Mutating a minibinder against an RTX toxin-activating lysine-acyltransferase

The starting design is a 76-residue minibinder modelled with its strands and loops lying against the RTX toxin-activating lysine-acyltransferase of Candidatus Rhodobacter lobularis, mostly on target strands and partly on a neighbouring helix.

Target sequence: MSFLYLRSGRHQNEPLKQIRRLIQPPVDLGFYKILELDGVPRAAVLWAFLNPETEHDLVHHGRILPKSWLSGDRMWIVEIIAPYNQQLGATAMNWLRRAVPEDVKRVRYMRTTPGRQNRIVEVSRGPGAIRGAKVISPADL

Starting binder sequence: RYRIRNLRLLAAEIADADDDDDDFYLLEGEVDEGPVRYVIDPRGGNIFLTPSERRALLAAARRLVATGENVDVVVD

Modelled complex:
Amino acid sequence: MSFLYLRSGRHQNEPLKQIRRLIQPPVDLGFYKILELDGVPRAAVLWAFLNPETEHDLVHHGRILPKSWLSGDRMWIVEIIAPYNQQLGATAMNWLRRAVPEDVKRVRYMRTTPGRQNRIVEVSRGPGAIRGAKVISPADL
Amino acid sequence: RYRIRNLRLLAAEIADADDDDDDFYLLEGEVDEGPVRYVIDPRGGNIFLTPSERRALLAAARRLVATGENVDVVVD
């Protein structure tokens, strides 16, 4: 899986043009949020709703085919891009919380760290005030 | 408003000392309905937490790392 985070300190308009090309399928679906400051994009969040086959491909091959960003009902946060401030990613996730459909009970995303095994974080909502979180190995999917 | 009792750190997924800090905290506590788990992650976290919950749990996670002592948390 190939999640790319833009590094701070070198980010003019060129990296944002590259992001636009990579993210066109979710943009066409409206499965994105861009945080701007003074008219400048500073962070972005992309998500998808996957079937099991596409989820497997994302986890093991790091890709989602352009036509598969809406292939099922498994919600994934596919990419968080915050080149200047990592806390802007948390702000974007808080905005996404309000956009999550009421019938979506769980959301997954992947943590990628060079030199370490990828890990999947799953967060869920339950009845009442009870919520859950767990960490899943990609090998178990 | 509710209370989370005996909140503890299950794991801090701390990178090796040479790496950038890409950690998140996995916490476990108890509410009246039973055990609950939270992830506190600078890049995302548990998407179903409210801003108030996130603030309280992040503060608690930092205290747990610093002291090692389990805490009770009140969420407004």

Every structure and effect here comes from prediction, and none has been confirmed at the bench.

The binder's Glu13, Asp22, Asp41 and Glu53 form salt bridges with target arginines. Its Phe24 rests on the target's strands, while a loop carrying Ile47 and Phe48 reaches a largely hydrophobic patch around target Leu96, Val100, Val107 and Val123. Each variant mutates the working design, the best binder so far, and is compared with it.

The first variant is p.Arg37Met, in the binder's fourth strand, where the arginine only grazes target Arg131, Gly132 and Ala133. Predicted affinity falls, and the binder has no reliable placement. Such light contacts do not explain the loss.

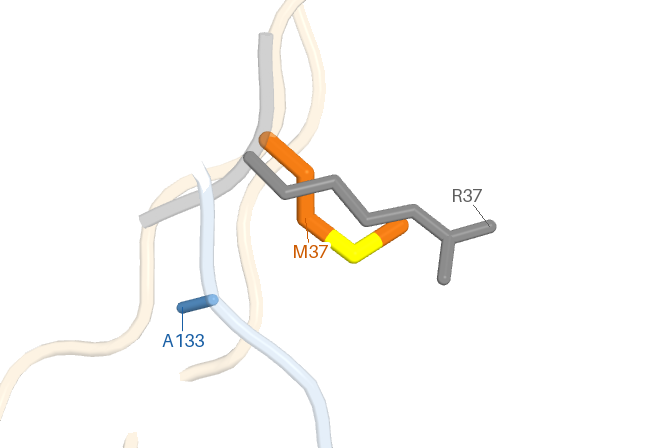
Binder p.Arg37Met overlaid on the earlier pose near target Ala133, with the old side chain gray, the new one orange and target residues blue. Throughout, dashed lines are the polar contacts of just the one model drawn; the description keeps to bonds found in a majority of the models.

Next comes p.Glu13Ala/p.Glu33Asp/p.Leu49Tyr. Glu13, in the second strand, pairs with target Arg116 and Arg119. Of the two loop residues, Glu33 rests on target Ile130 and Leu49 brushes target Arg97 and Arg131. The combination is predicted to destabilize the complex, and its pose is uncertain. Removing an acid that faces arginines could be costly, but this variant cannot separate the three mutations.

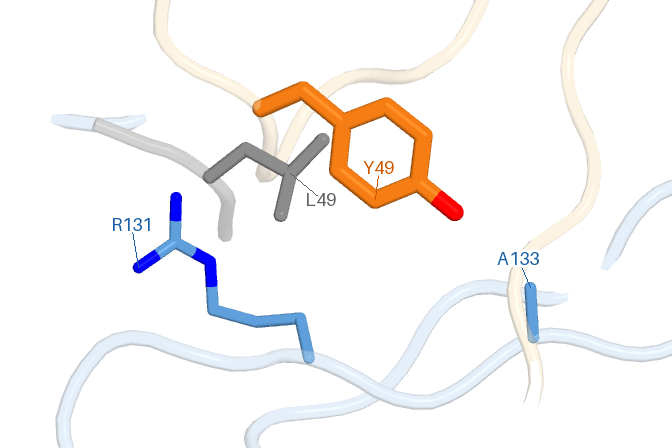
Binder p.Leu49Tyr with target Arg131 and Ala133.

In p.Phe24Asp/p.Val36Met/p.Asn46Met, the third strand's Phe24 starts out against target Arg111, Arg119, Val121 and Val135, the fourth strand's Val36 against target Ile130, and the loop's Asn46 against target Val123. Predicted affinity drops, with no dependable model of the contacts. A carboxylate is a poor substitute for a ring lying on valines, though either methionine could also be responsible.

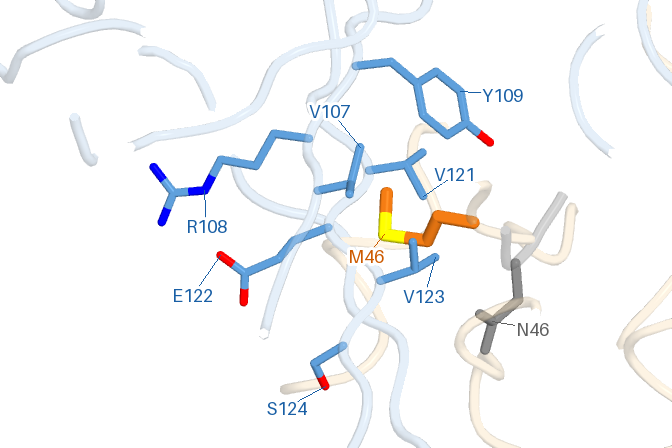
Binder p.Asn46Met overlaid on the earlier pose, near target Val107, Tyr109, Val121 and Val123.

On its own, p.Glu13Asp shortens the acid that pairs with target Arg116 and Arg119 by one carbon. Predicted affinity is essentially unchanged, and the starting design stays. The retained charge may be enough, but the pose is too uncertain to say whether the salt bridges survive.

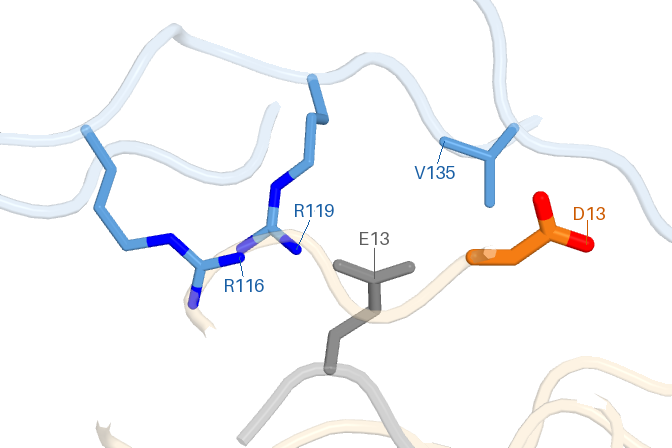
Binder p.Glu13Asp overlaid on the earlier pose, with target Arg116, Arg119 and Val135.

With p.Glu13Ala alone, a methyl group replaces the partner of those target arginines. This is predicted to destabilize the complex. No clear pose emerges, but the contrast with aspartate suggests that charge matters more than length. This mutation could account for the loss in the earlier triple, without clearing the other two.

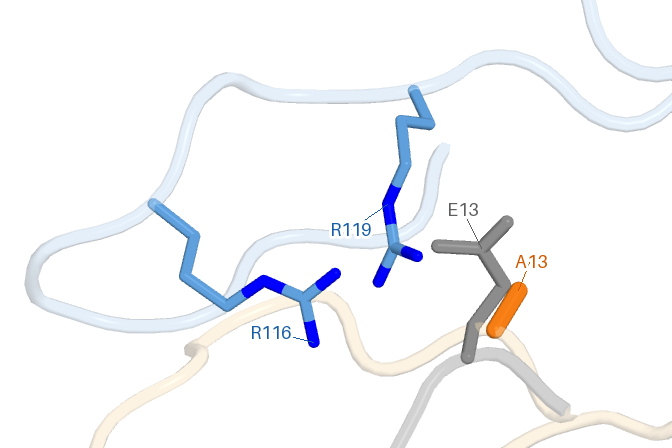
Binder p.Glu13Ala overlaid on the earlier pose, with target Arg116 and Arg119.

The mutation p.Asp23Val alters an acidic binder loop at a residue that just skims target Arg111. Predicted affinity falls, and the placement is doubtful. The aspartate may contribute longer-range attraction or help shape the loop, since valine is both uncharged and more conformationally restricted.

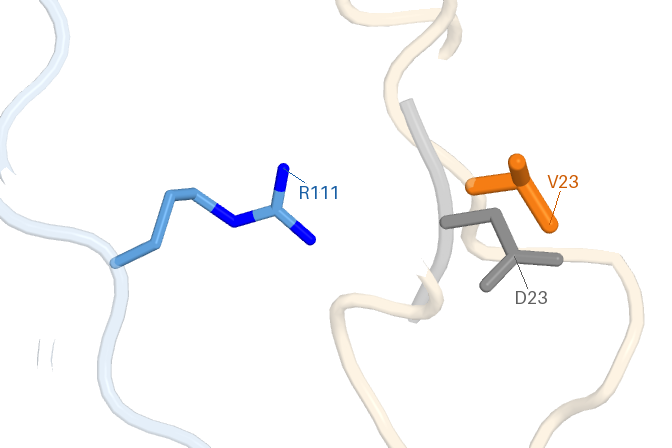
Binder p.Asp23Val overlaid on the earlier pose beside target Arg111.

Back at position 13, p.Glu13Arg puts a long, basic side chain where glutamate meets target Arg116 and Arg119. The swap is predicted to destabilize the complex. Its geometry is unresolved, but it presumably trades attraction for repulsion.

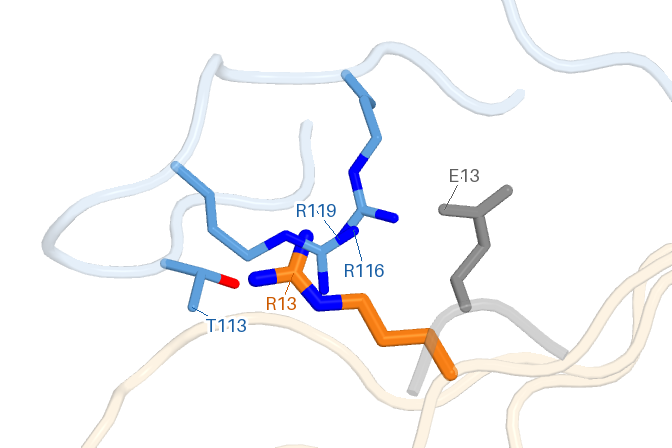
Binder p.Glu13Arg overlaid on the earlier pose, with target Thr113, Arg116 and Arg119.

Then p.Glu13Lys presents an amine to the same target arginines in place of the glutamate. Down goes predicted affinity, again without a trustworthy pose. Of the replacements tried here, only aspartate holds level, so the position appears to need negative charge.

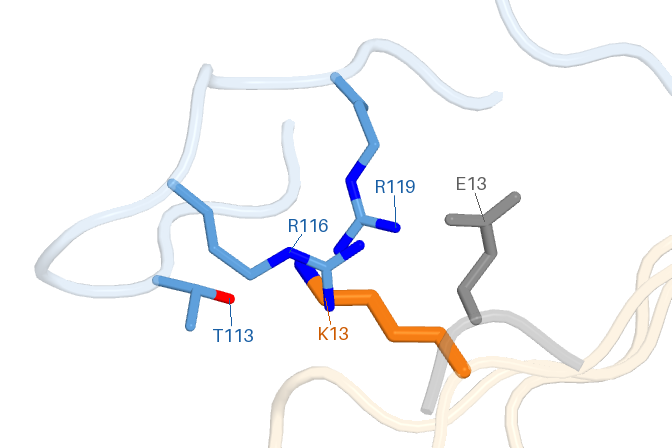
Binder p.Glu13Lys overlaid on the earlier pose, with target Thr113, Arg116 and Arg119.

The variant p.Ala11Met/p.Val36Ala/p.Gly44Val changes Val36, which leans on target Ile130, and two residues with no consistent target contact, Ala11 in the second strand and Gly44 in a loop. Predicted affinity rises sharply, and all three mutations enter the working design. Val44 now packs against target Ile80, Met93 and Tyr109, Ala36 lightly touches target Arg131, and Met11 still has no steady partner.

The rest of the interface shifts too. Binder Asp21 reaches target Gln86 and Glu13 packs against target Arg116, while Phe24 leaves target Arg119, Ile47 leaves target Val123, and Phe48 loses a backbone hydrogen bond to target Arg131. Filling a hydrophobic space that glycine left empty is an attractive explanation, but no variant isolates it.

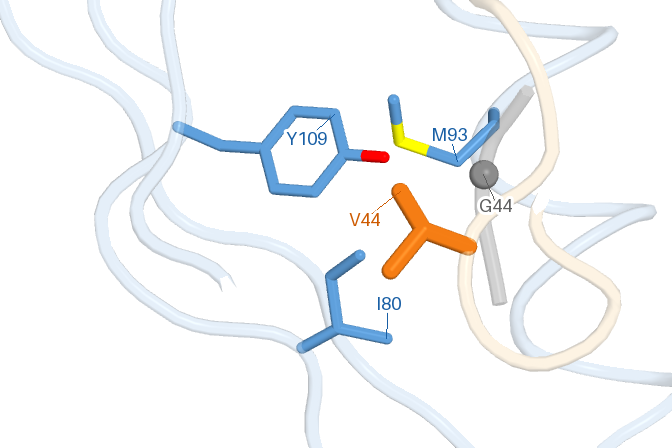
Binder p.Gly44Val with target Ile80, Met93 and Tyr109.

On this background, p.Ala36Ser adds a hydroxyl to the residue grazing target Arg131. It is predicted to destabilize the complex severely, and no convincing pose remains. The contacts offer little explanation, though an unsatisfied polar group may be costly here.

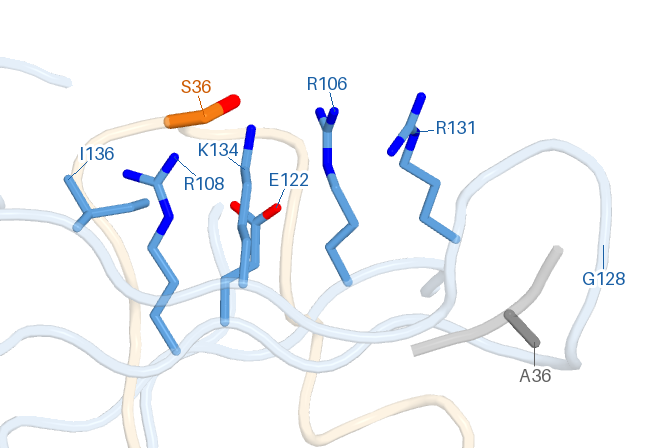
Binder p.Ala36Ser overlaid on the earlier pose, with target residues including Gly128, Arg131 and Lys134.

Three loop positions change in p.Asp21Ser/p.Phe48Met/p.Leu49His. Asp21 hydrogen-bonds to target Gln86, Phe48 spreads across target Lys105 to Val107 and Val123 to Arg125, and Leu49 skirts target Arg97. Predicted affinity falls steeply, and the binder's position becomes uncertain. Flexible methionine may not replace the ring's broad packing, but the other two mutations remain suspects.

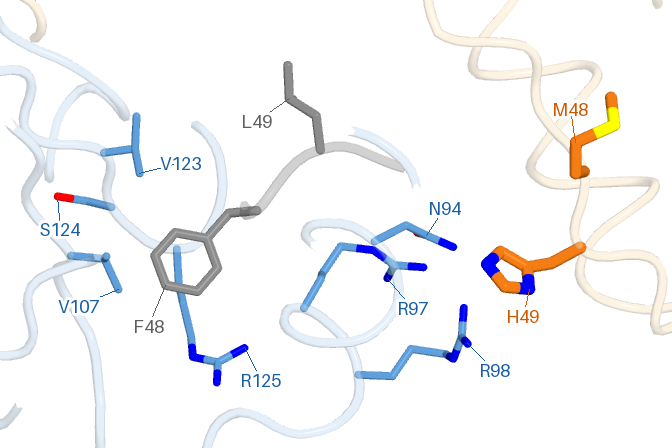
Binder p.Phe48Met/p.Leu49His overlaid on the earlier pose, with target residues including Arg97, Val107, Val123 and Arg125.

With p.Phe24His, a smaller, polar ring replaces the one lying on target Arg111, Val121 and Val135. This is predicted to destabilize the complex greatly. The new contacts cannot be read reliably, but the valines probably favor a nonpolar partner, which would also fit the earlier triple with aspartate here.

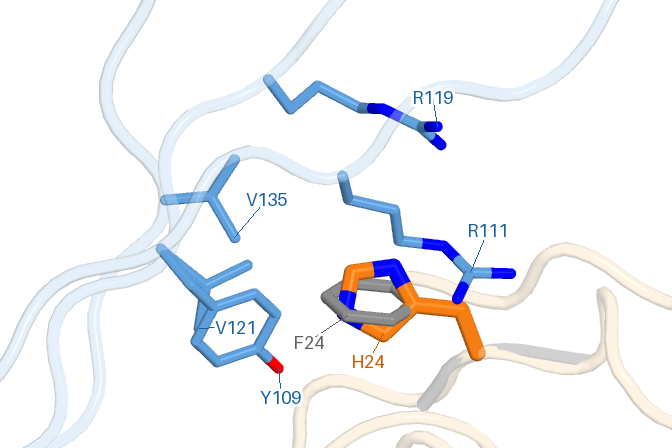
Binder p.Phe24His with target Tyr109, Arg111, Arg119, Val121 and Val135.

The loop mutation p.Arg43Tyr replaces an arginine that sits close to the like charge of target Arg111 and hydrogen-bonds to the backbone of target Thr112. Predicted affinity plunges, leaving no credible pose. Perhaps that hydrogen bond outweighs the repulsion, or the rigid ring does not fit.

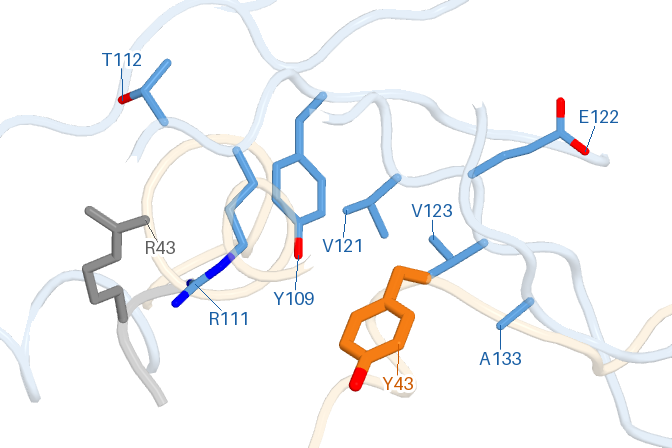
Binder p.Arg43Tyr overlaid on the earlier pose, with target residues including Tyr109, Arg111 and Thr112.

In the fourth strand, p.Val39Ala trims a side chain that packs against target Val121 and Ala133. The change is predicted to stabilize the complex and joins the working design. Alanine only brushes target Val121, Val123 and Ala133. A smaller residue may let the surfaces settle together more easily, though the lighter contacts do not themselves explain the gain.

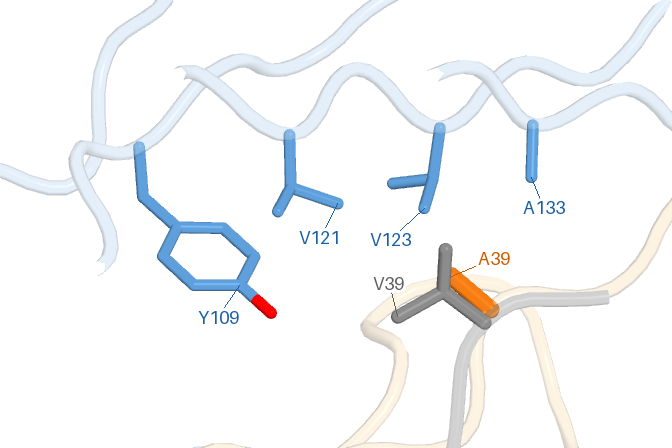
Binder p.Val39Ala with target Tyr109, Val121, Val123 and Ala133.

Next door, p.Tyr38Trp enlarges a ring that makes glancing contact with target Arg131 and Ala133. A large fall in predicted affinity follows, with no well-defined pose. The indole may crowd the interface or disturb the binder's own packing.

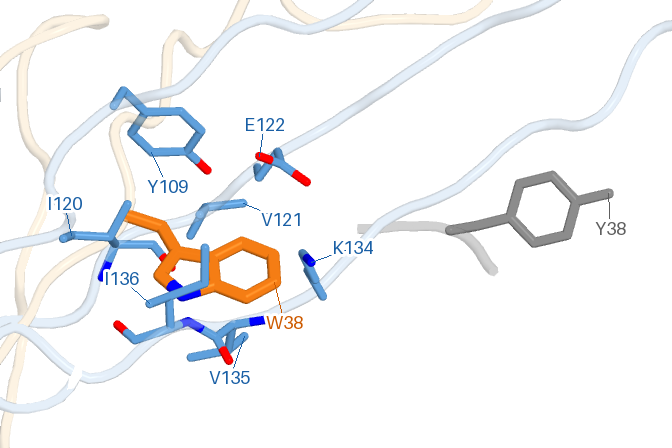
Binder p.Tyr38Trp overlaid on the earlier pose, with target residues including Val121, Glu122 and Lys134.

The mutation p.Thr50Ser takes a methyl from the loop residue just before the binder's helix, which lightly touches target Arg97. Predicted affinity rises, and the serine is carried forward. Its own contact is much the same, but binder Tyr2 now packs on target Ala129 and Val31 on target Ala129 and Ile130, while Glu53 loses its salt bridge to target Arg131. The benefit therefore seems indirect, perhaps from a small change in how the binder sits.

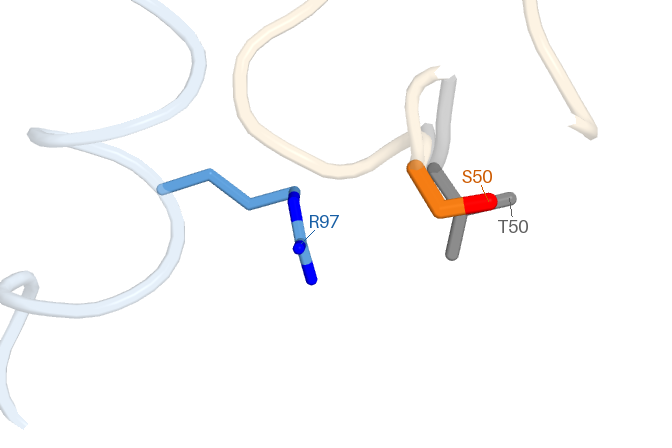
Binder p.Thr50Ser beside target Arg97.

With p.Val44Tyr, an aromatic ring replaces the valine, which by now rests on target Ile80 and Tyr109. Predicted affinity holds about level, so the working design keeps valine. Tyrosine touches the same residues, suggesting that this spot tolerates extra bulk without rewarding it.

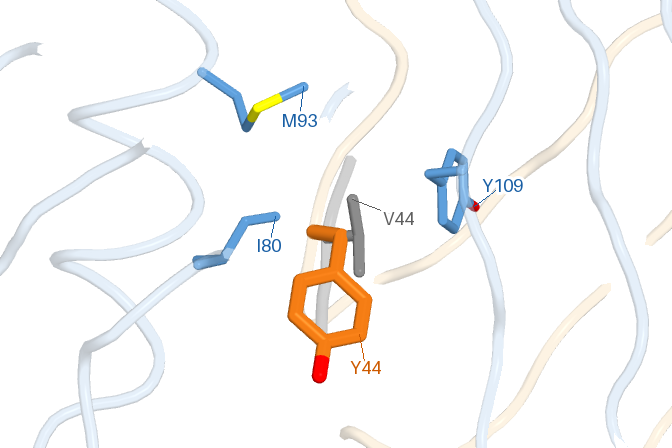
Binder p.Val44Tyr with target Ile80, Met93 and Tyr109.

The best design overall is p.Ala11Met/p.Val36Ala/p.Val39Ala/p.Gly44Val/p.Thr50Ser. Its predicted affinity is far above that of the starting design, and its interface is modelled with confidence.

Final binder sequence: RYRIRNLRLLMAEIADADDDDDDFYLLEGEVDEGPARYAIDPRVGNIFLSPSERRALLAAARRLVATGENVDVVVD

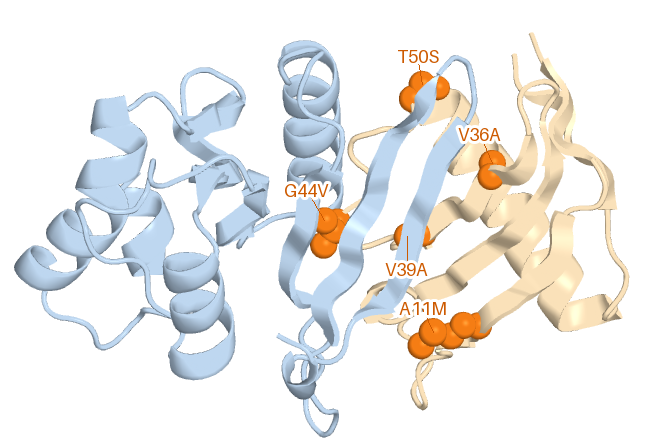
The whole final complex, with the target pale blue, the binder pale orange and side chains that differ from the start as orange spheres.

The predictions favor a binder that meets this target's arginines with acids and its hydrophobic patches with nonpolar side chains. Binder position 13 calls for a carboxylate facing target Arg111, Arg116 and Arg119, with alanine and basic residues disfavored. Nearby, the binder's Asp23 and Arg43 are worth keeping, and its Asp41 links target Tyr109 and Arg111, though that residue was never varied.

For packing, the models favor phenylalanine at binder position 24, over target Val121 and Val135, and valine or tyrosine at 44, against target Ile80 and Tyr109. The binder's Ile47 and Phe48 cover the patch around target Val107, although neither was tested alone. Along the fourth strand, where binder Arg37 ends up pairing backbone to backbone with target Arg131, the preference is for alanine at 36 and 39, arginine at 37 and tyrosine at 38, with serine further on at 50. The predictions argue most strongly against histidine at 24, serine at 36, tryptophan at 38 and tyrosine at 43.